# Editing a minibinder against an Archaeoglobus protein

Our target was the water stress and hypersensitive response domain-containing protein of Archaeoglobus fulgidus: MESVKAMWGVVTDSQTEIVALAKVRNEDVVPIVVSGYHYTIEMNGVKVADGYENSPVTVKPKSKTTLKFSLRLNNSFIREWWVTHIANGEKTKIRVAIKPTIEVGGRDVEVPVFLRESEFTTKLLS

We began with this 68-residue minibinder: MTQEEYEREAREIIREIKATAAAGGSDARRDIIEFFERLPLPEIGILSKYVIIRAVFNDNPDGTLDLD

A model of the two together, with the target as the first chain:
Amino acid sequence: MESVKAMWGVVTDSQTEIVALAKVRNEDVVPIVVSGYHYTIEMNGVKVADGYENSPVTVKPKSKTTLKFSLRLNNSFIREWWVTHIANGEKTKIRVAIKPTIEVGGRDVEVPVFLRESEFTTKLLS
Amino acid sequence: MTQEEYEREAREIIREIKATAAAGGSDARRDIIEFFERLPLPEIGILSKYVIIRAVFNDNPDGTLDLD
Repeated sequence: MESVKAMWGVVTDSQTEIVALAKVRNEDVVPIVVSGYHYTIEMNGVKVADGYENSPVTVKPKSKTTLKFSLRLNNSFIREWWVTHIANGEKTKIRVAIKPTIEVGGRDVEVPVFLRESEFTTKLLS
Repeated sequence: MTQEEYEREAREIIREIKATAAAGGSDARRDIIEFFERLPLPEIGILSKYVIIRAVFNDNPDGTLDLD
């Protein structure tokens, strides 16, 4: 079962935070260390988020944990996206990419980028 | 600020957008764009987070958001 959910984070004058929650399972006999992650969010071609967080988490051997990914969006770029959304018939294509930095047994390992693409519409003008 | 309070503010902004659209007639799209250009940046963040969380991270199977 995929268990990616989101929580509301902080809103400031310049940024909006979304906290993505992902459950992960360590099936190895050694710990997995997630030291950080790089992320991007694009909406109708507008890059509304591009960042890195240093957020170390250790997943013990043979265990599960919930990882939190703090995604900080730029409010000015989000306004630009809203204009594209309205101009494009209230349709948006969104692309979320997260690349964790992972160590297993003290060694860095290459992991695939977590990628989600979605489309959505709204009915504000209807 | 709690999640419920953020969601309430987002729904208030949506209500203002819909009222702007209803008042604009054939100018509704232009009026909505001008509304977004004037909306303070923290309110842009609140509205957008509400929309993005529901559209991408919640269990909405049809891809169309009902913002009523």

Let me walk you around the site. The target's strands presented Ala6, Trp8, Ile18 and Phe120, a helical stretch supplied Arg79, Trp82 and Ile86, and its tail carried Leu124 and Leu125. The binder met this largely hydrophobic surface with three helices and a closing loop.

The complexes were models, so every binding outcome drawn from them was a prediction, not a measurement. Each candidate was compared with the working design, the best so far. Throughout, edited residues are the binder's, and the partners they touched are the target's.

## Leu17, Ile18, Asp47 and Ile57

The first candidate had leucine in place of Ile17 and isoleucine in place of Lys18, both formerly against target Leu124. In helix 3 it had aspartate in place of Leu47, which had touched Trp82, and isoleucine in place of Phe57, which had covered Val4, Ala6, Ile18 and Ala20.

Predicted affinity fell sharply. No reliable pose emerged, though a charge beside Trp82 was one plausible cause.

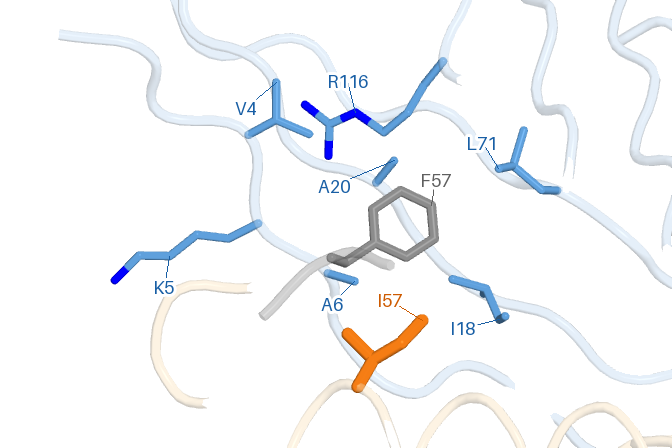
Isoleucine (orange) in place of Phe57 (gray), overlaid on the earlier pose, with target residues including Val4, Ala6 and Ile18 in blue. Throughout, dashed lines are the polar contacts of just the one model drawn; the text follows the consensus of the predictions, so the two can differ.

## Trp7, Leu44, Val55 and Leu63

Next came tryptophan in place of Glu7, leucine in place of Ile44 and Gly63, and valine in place of Ala55. Glu7 had touched target Trp8; Ile44, Ile78, Arg79 and Trp82; and Ala55, Phe120. Gly63 had hydrogen-bonded to Thr121's backbone.

The result was a predicted loss. Packing largely survived, but Leu63 traded the backbone bond for contact with Phe120, perhaps a poor exchange.

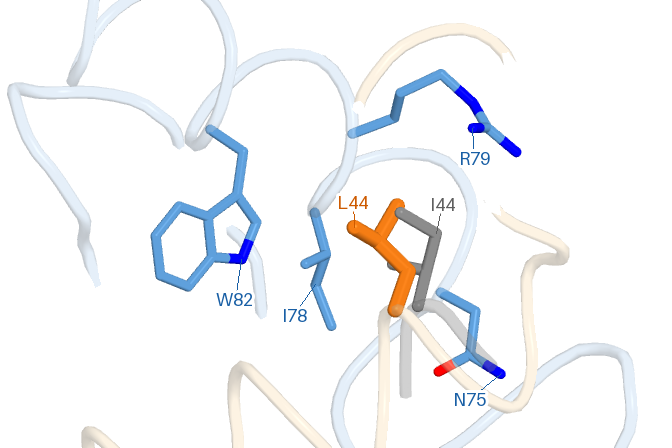
Leucine in place of Ile44, with target Ile78, Arg79 and Trp82.

## Glu18, Ile21, Asp42 and Met65

Here we had glutamate in place of Lys18, isoleucine in place of Ala21, aspartate in place of Pro42 and methionine in place of Leu65. The originals had met target Leu124, Leu125, Asp13 and Thr121, respectively.

Predicted binding was reduced. Glu18 let go, and Met65 left the backbone pairing for Val4 and Arg116. Asp42 sat near Asp13, where like charges probably repelled.

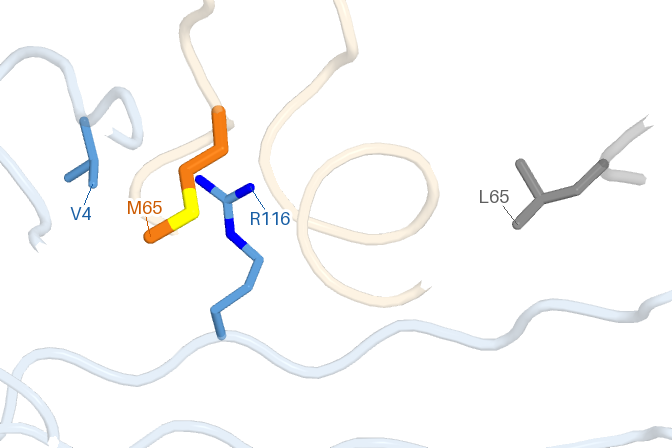
Methionine in place of Leu65, with target Val4 and Arg116 and the old binder overlaid on the new pose.

## Ile39 and Arg47

This candidate put isoleucine in place of Leu39, whose backbone had bonded to target Arg79, and arginine in place of Leu47, which had rested on Trp82.

The predicted loss was large. Ile39 kept its bond, whereas Arg47 found no lasting partner, suggesting that Trp82 needed its hydrophobic cover.

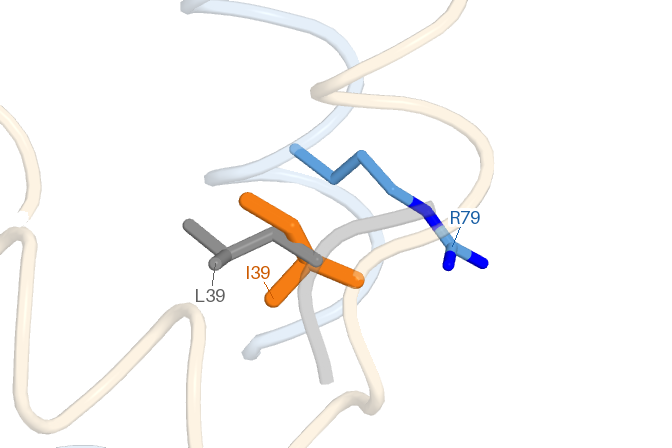
Isoleucine in place of Leu39, with target Arg79.

## Leu37 and Val53

Now consider leucine in place of Glu37, which had grazed target Arg79 from helix 2, and valine in place of Ile53, which had touched Ala6, Trp8 and Ile18.

Predicted affinity rose, and this became the working design. Leu37 brushed Arg79 and Val83, while Val53 gave up Trp8. A nonpolar neighbor may have suited Val83, but the contacts explained little.

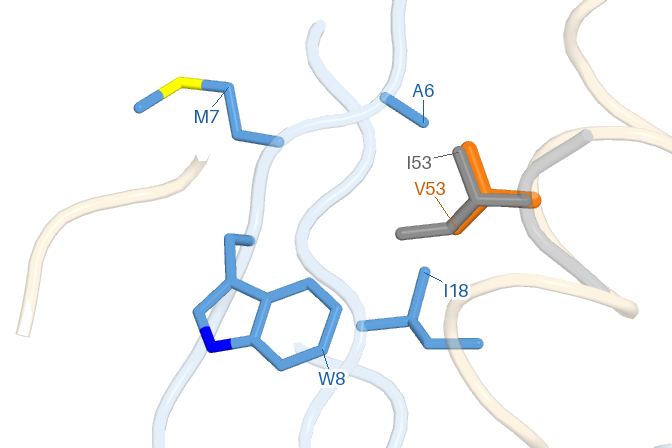
Valine in place of Ile53, with target Ala6, Trp8 and Ile18.

## Tyr3, Trp36, Ile49 and Glu63

We then had tyrosine in place of Gln3, beside target Trp8; tryptophan in place of Phe36, against Trp82 and Ile86; and glutamate in place of Gly63, near Thr121. Isoleucine stood in place of Lys49, which had touched Trp8 and Thr16 and bonded to the backbones of Gly9 and Glu17.

Together they were predicted to impair binding severely. Ile49 could not make lysine's hydrogen bonds, and Trp36, now reaching Leu124, may have been too bulky.

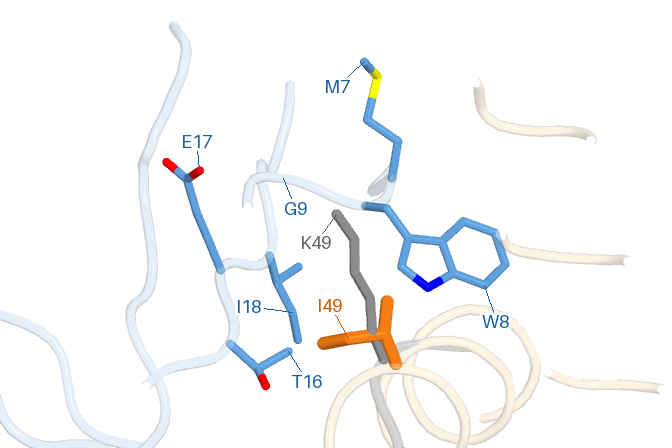
Isoleucine in place of Lys49, with target Trp8, Thr16 and Ile18.

## His28 and Asn41

This time histidine went in place of Ala28, on the fringe of target Leu125. Asparagine went in place of Leu41, which had lain against Asn75 and Arg79, its backbone bonded to Asn75.

Predicted affinity fell. His28 stayed marginal, and Asn41 bonded to Asp13 and Arg79 instead. Those bonds may not have repaid the cost of taking an amide out of water.

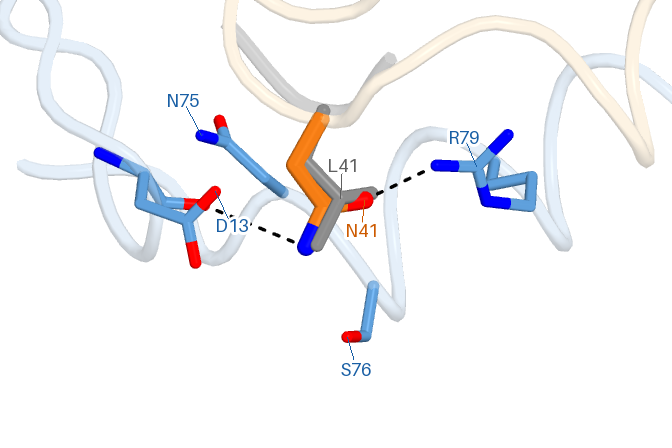
Asparagine in place of Leu41, with target Asp13, Asn75 and Arg79.

## Gly18, Asn29, Phe41 and Thr59

Next were glycine in place of Lys18 and asparagine in place of Arg29, both on the target's tail, and phenylalanine in place of Leu41, beside Asn75. Threonine came in place of Asp59, the salt-bridge partner of Arg116.

A large predicted loss followed. Phe41 still packed, but the salt bridge vanished and positions 18 and 29 loosened their hold. Glycine may also have destabilized helix 1.

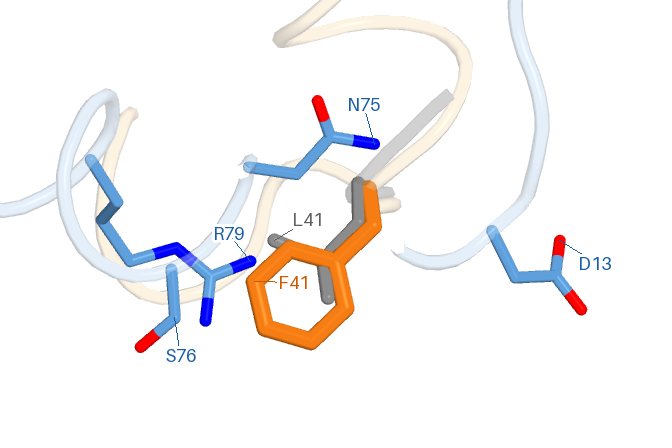
Phenylalanine in place of Leu41, with target Asn75, Ser76 and Arg79.

## Asn3 and Phe28

Take asparagine in place of Gln3, which had leaned on target Trp8, with phenylalanine in place of Ala28, which had scarcely reached Leu125.

The pair was predicted to impair binding. Asn3 kept Trp8 and Phe28 gained Leu125, but binder Arg29 lost that same leucine, so the ring perhaps only displaced an existing contact.

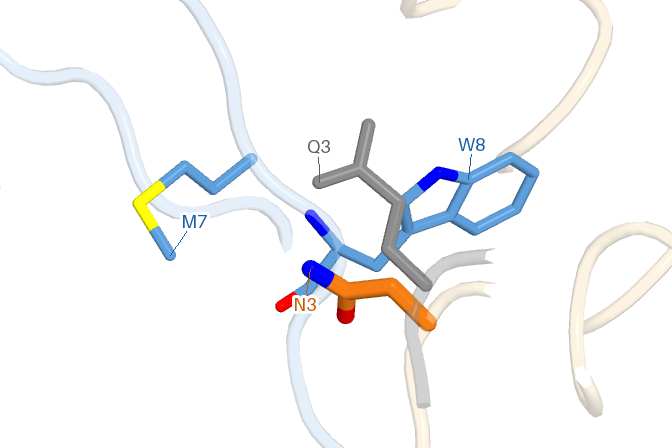
Asparagine in place of Gln3, with target Met7 and Trp8.

## Gln36, Asn41, Val44 and Val47

This candidate carried glutamine in place of Phe36, asparagine in place of Leu41, and valine in place of Ile44 and Leu47. The originals had all lined the target's helical stretch, from Asn75 to Ile86.

Predicted binding was greatly reduced, and the binder could not be placed reliably. It had probably shed too much hydrophobic surface at once.

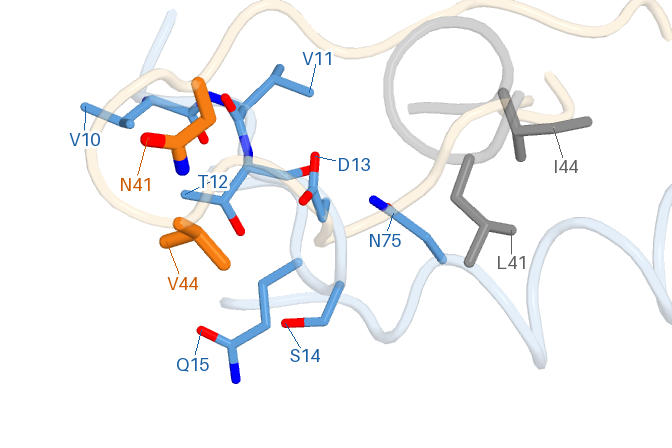
Asparagine in place of Leu41 and valine in place of Ile44, overlaid on the earlier pose, with target Val10 through Gln15 and Asn75.

## Ile55 and Glu59

What about isoleucine in place of Ala55, which had faced target Phe120, and glutamate in place of Asp59, which had paired with Arg116?

Predicted affinity dropped. Ile55 found no new partner, and Glu59 lost the salt bridge despite keeping the charge, so side-chain length may have mattered.

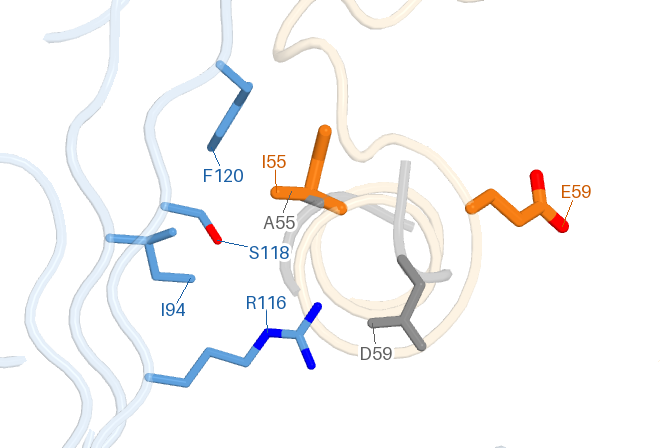
Isoleucine in place of Ala55 and glutamate in place of Asp59, with target Arg116 and Phe120.

## Asp29 and Gln65

Then came aspartate in place of Arg29, which had touched target Leu125, and glutamine in place of Leu65, which had touched Phe120.

This gave a predicted loss. Asp29 only skimmed Ile86 and Leu125, while Gln65 paired with Thr121's backbone but left Phe120. Reduced nonpolar packing was the likely cost.

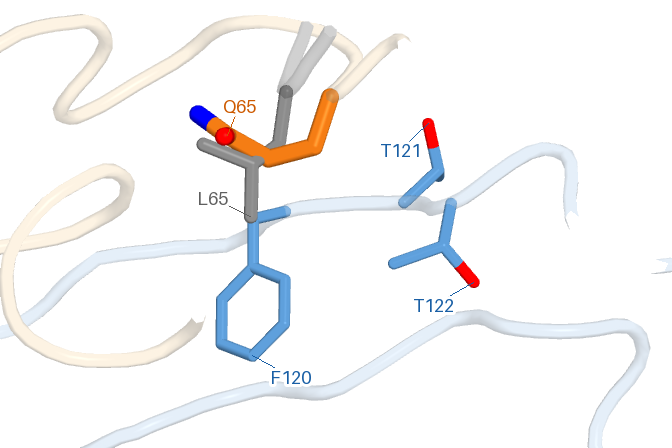
Glutamine in place of Leu65, with target Phe120, Thr121 and Thr122.

## Glu36 and Phe49

Here glutamate stood in place of Phe36, the neighbor of target Trp82 and Ile86, and phenylalanine in place of Lys49, which had lain against Trp8 and Thr16.

Predicted affinity fell steeply, leaving no trustworthy pose. A charge on a hydrophobic patch or a crowded ring could each have been responsible.

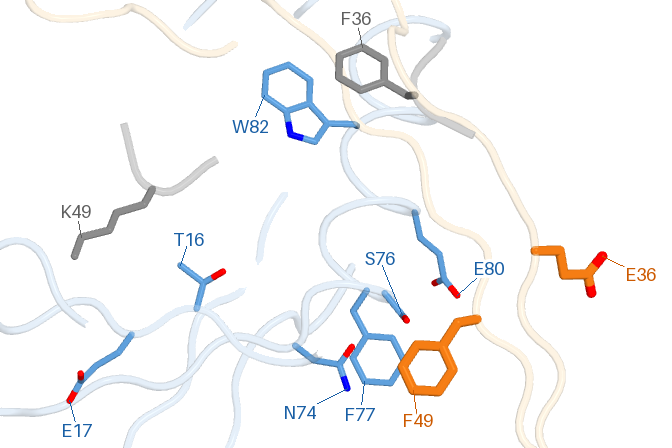
Phenylalanine in place of Lys49 and glutamate in place of Phe36, overlaid on the earlier pose, with target residues including Thr16, Glu17 and Trp82.

## Tyr36 and Asn55

Another candidate had tyrosine in place of Phe36, against target Trp82 and Ile86, and asparagine in place of Ala55, against Phe120.

The predicted loss was substantial. Both kept those partners, so I would suspect the cost of pressing a hydroxyl and an amide against nonpolar surfaces.

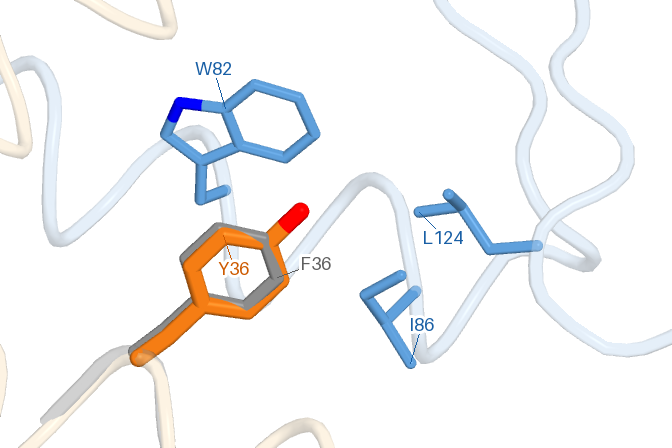
Tyrosine in place of Phe36, with target Trp82, Ile86 and Leu124.

## Arg42 and Ala49

Next we had arginine in place of Pro42, which had touched target Asp13, and alanine in place of Lys49, with its bonds to Gly9 and Glu17.

Predicted binding was improved, and both edits entered the working design. Arg42 met Thr12, Ala49 sat against Trp8 and Ile18, and binder Gln3 and Tyr6 gained bonds to the target backbone at Trp8 and Gly9. Alanine may have allowed a closer fit, and arginine may have suited the nearby Asp13.

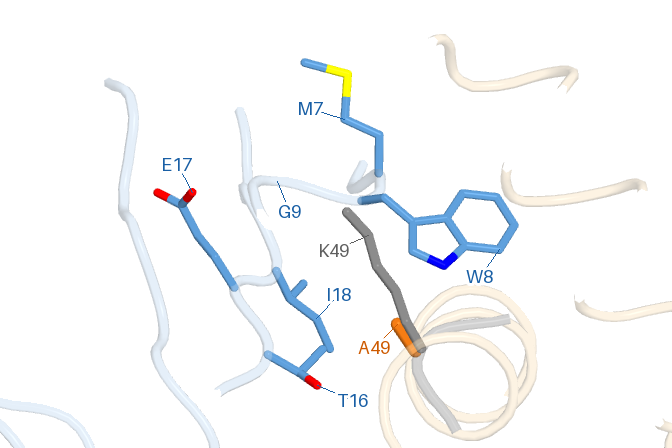
Alanine in place of Lys49, with target Trp8, Gly9 and Ile18.

## Arg7, Arg37, Ile53 and Phe67

This candidate put arginine in place of Glu7, on target Trp8, and of Leu37, by Arg79 and Val83. It also had isoleucine in place of Val53, on Ala6, Met7 and Ile18, and phenylalanine in place of Leu67, on Thr122 and Leu124.

Predicted binding was essentially unchanged, and the working design stood. Ile53 added Trp8, while the others kept their partners, which may explain the tolerance.

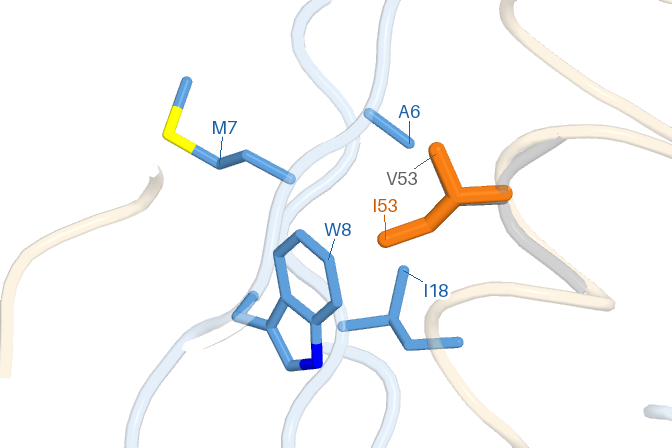
Isoleucine in place of Val53, with target Ala6, Met7, Trp8 and Ile18.

## Val32, Leu36, Ile53 and Pro60

Now take valine in place of Ile32, on target Ile86 and Leu125, and leucine in place of Phe36, on Trp82 and Ile86. With them came isoleucine in place of Val53, on Ala6, Met7 and Ile18, and proline in place of Asn60, which had grazed Ser118.

We saw a predicted gain, and all four were carried forward. Val32 held its contacts, Leu36 kept Trp82, Ile53 reached Trp8, and Pro60 brushed Arg116. Leucine may have fitted better, or proline stiffened the loop, but no edit was tested alone.

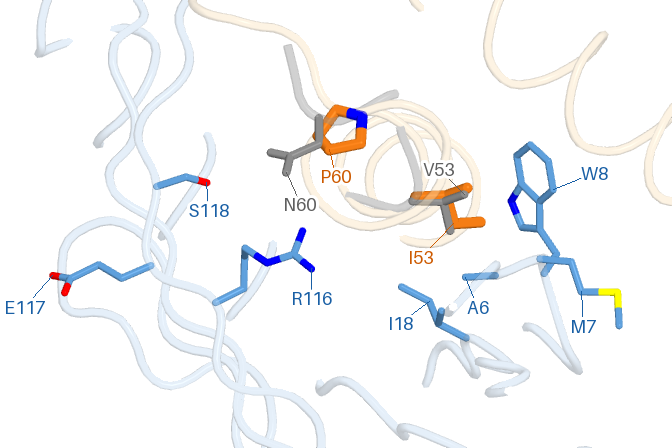
Isoleucine in place of Val53 and proline in place of Asn60, with target Trp8, Ile18, Arg116 and Ser118.

## Glu3, Lys29, Leu32 and Ile49

We then had glutamate in place of Gln3 and isoleucine in place of Ala49, both on target Trp8. Lysine came in place of Arg29 and leucine in place of Val32, both on Leu125.

Predicted affinity declined. Ile49 added Thr16, but hydrogen bonds from binder Tyr6 to target Gly9 and binder Ile46 to target Trp8 disappeared. The branched side chain may have disturbed the fit along that strand.

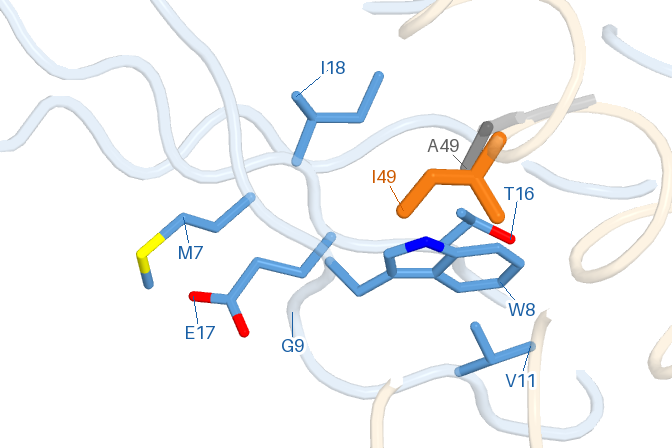
Isoleucine in place of Ala49, with target Trp8, Gly9, Thr16 and Ile18.

## Lys57 and Met67

Consider lysine in place of Phe57, which had nestled against target Val4, Ala6 and Phe114, and methionine in place of Leu67, on Thr122 and Leu124.

These edits were predicted to impair binding. Met67 kept its partners, but Lys57 made no stable contact, and binder Ile52 and Val56 lost target Ile94. The ring had probably anchored that end of helix 3.

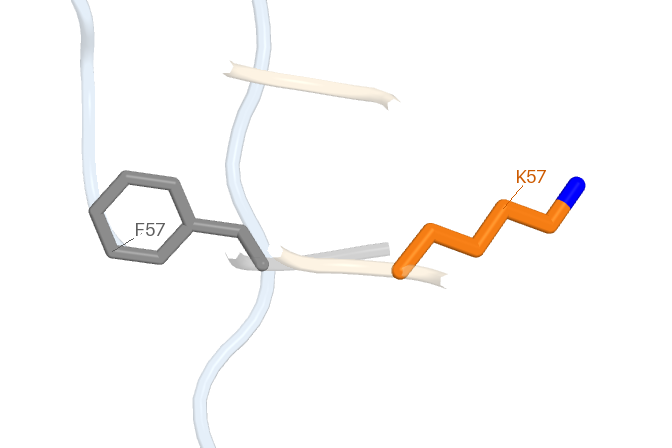
Lysine in place of Phe57, with the old binder overlaid on the new pose.

## Val32, Leu36, Leu37, Arg42, Ala49 and Pro60 together

The best design carried these six edits, with Ile53 restored, and its predicted binding was far better than at the start.

Its sequence was: MTQEEYEREAREIIREIKATAAAGGSDARRDVIEFLLRLPLREIGILSAYVIIRAVFNDPPDGTLDLD

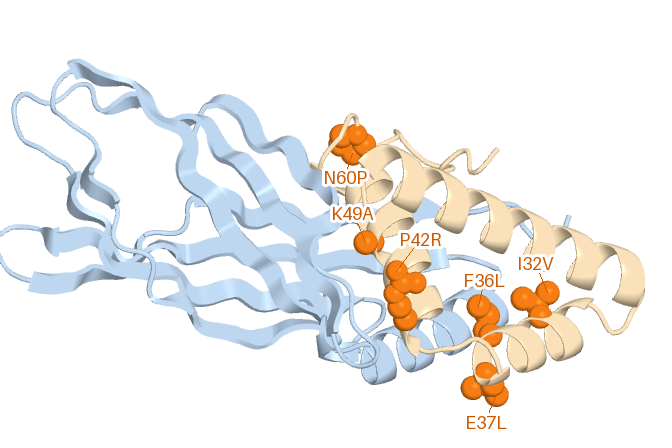
The final complex, with the target pale blue, the binder pale orange and side chains that differ from the start as orange spheres.

So what did this target want? The predictions favored a hydrophobic face on binder helix 3, with Leu41, Ile44 and Leu47 along the target's helical stretch and Ile52, Ile53, Val56 and Phe57 on its strands. They favored small residues at binder positions 49 and 55, facing target Trp8 and Phe120, and leucine or phenylalanine at 36, against target Trp82. At the edges, they favored binder Gln3 and Tyr6 bonding to the target backbone, Arg29 on target Leu125, and arginine over aspartate at binder position 42.

Because edits came in groups, the cautions remained inferences. In the binder, the predictions disfavored polar or charged side chains at 36, 47 and 57, tryptophan at 36, large hydrophobic residues at 49 and 55, and replacing Leu41 or Asp59.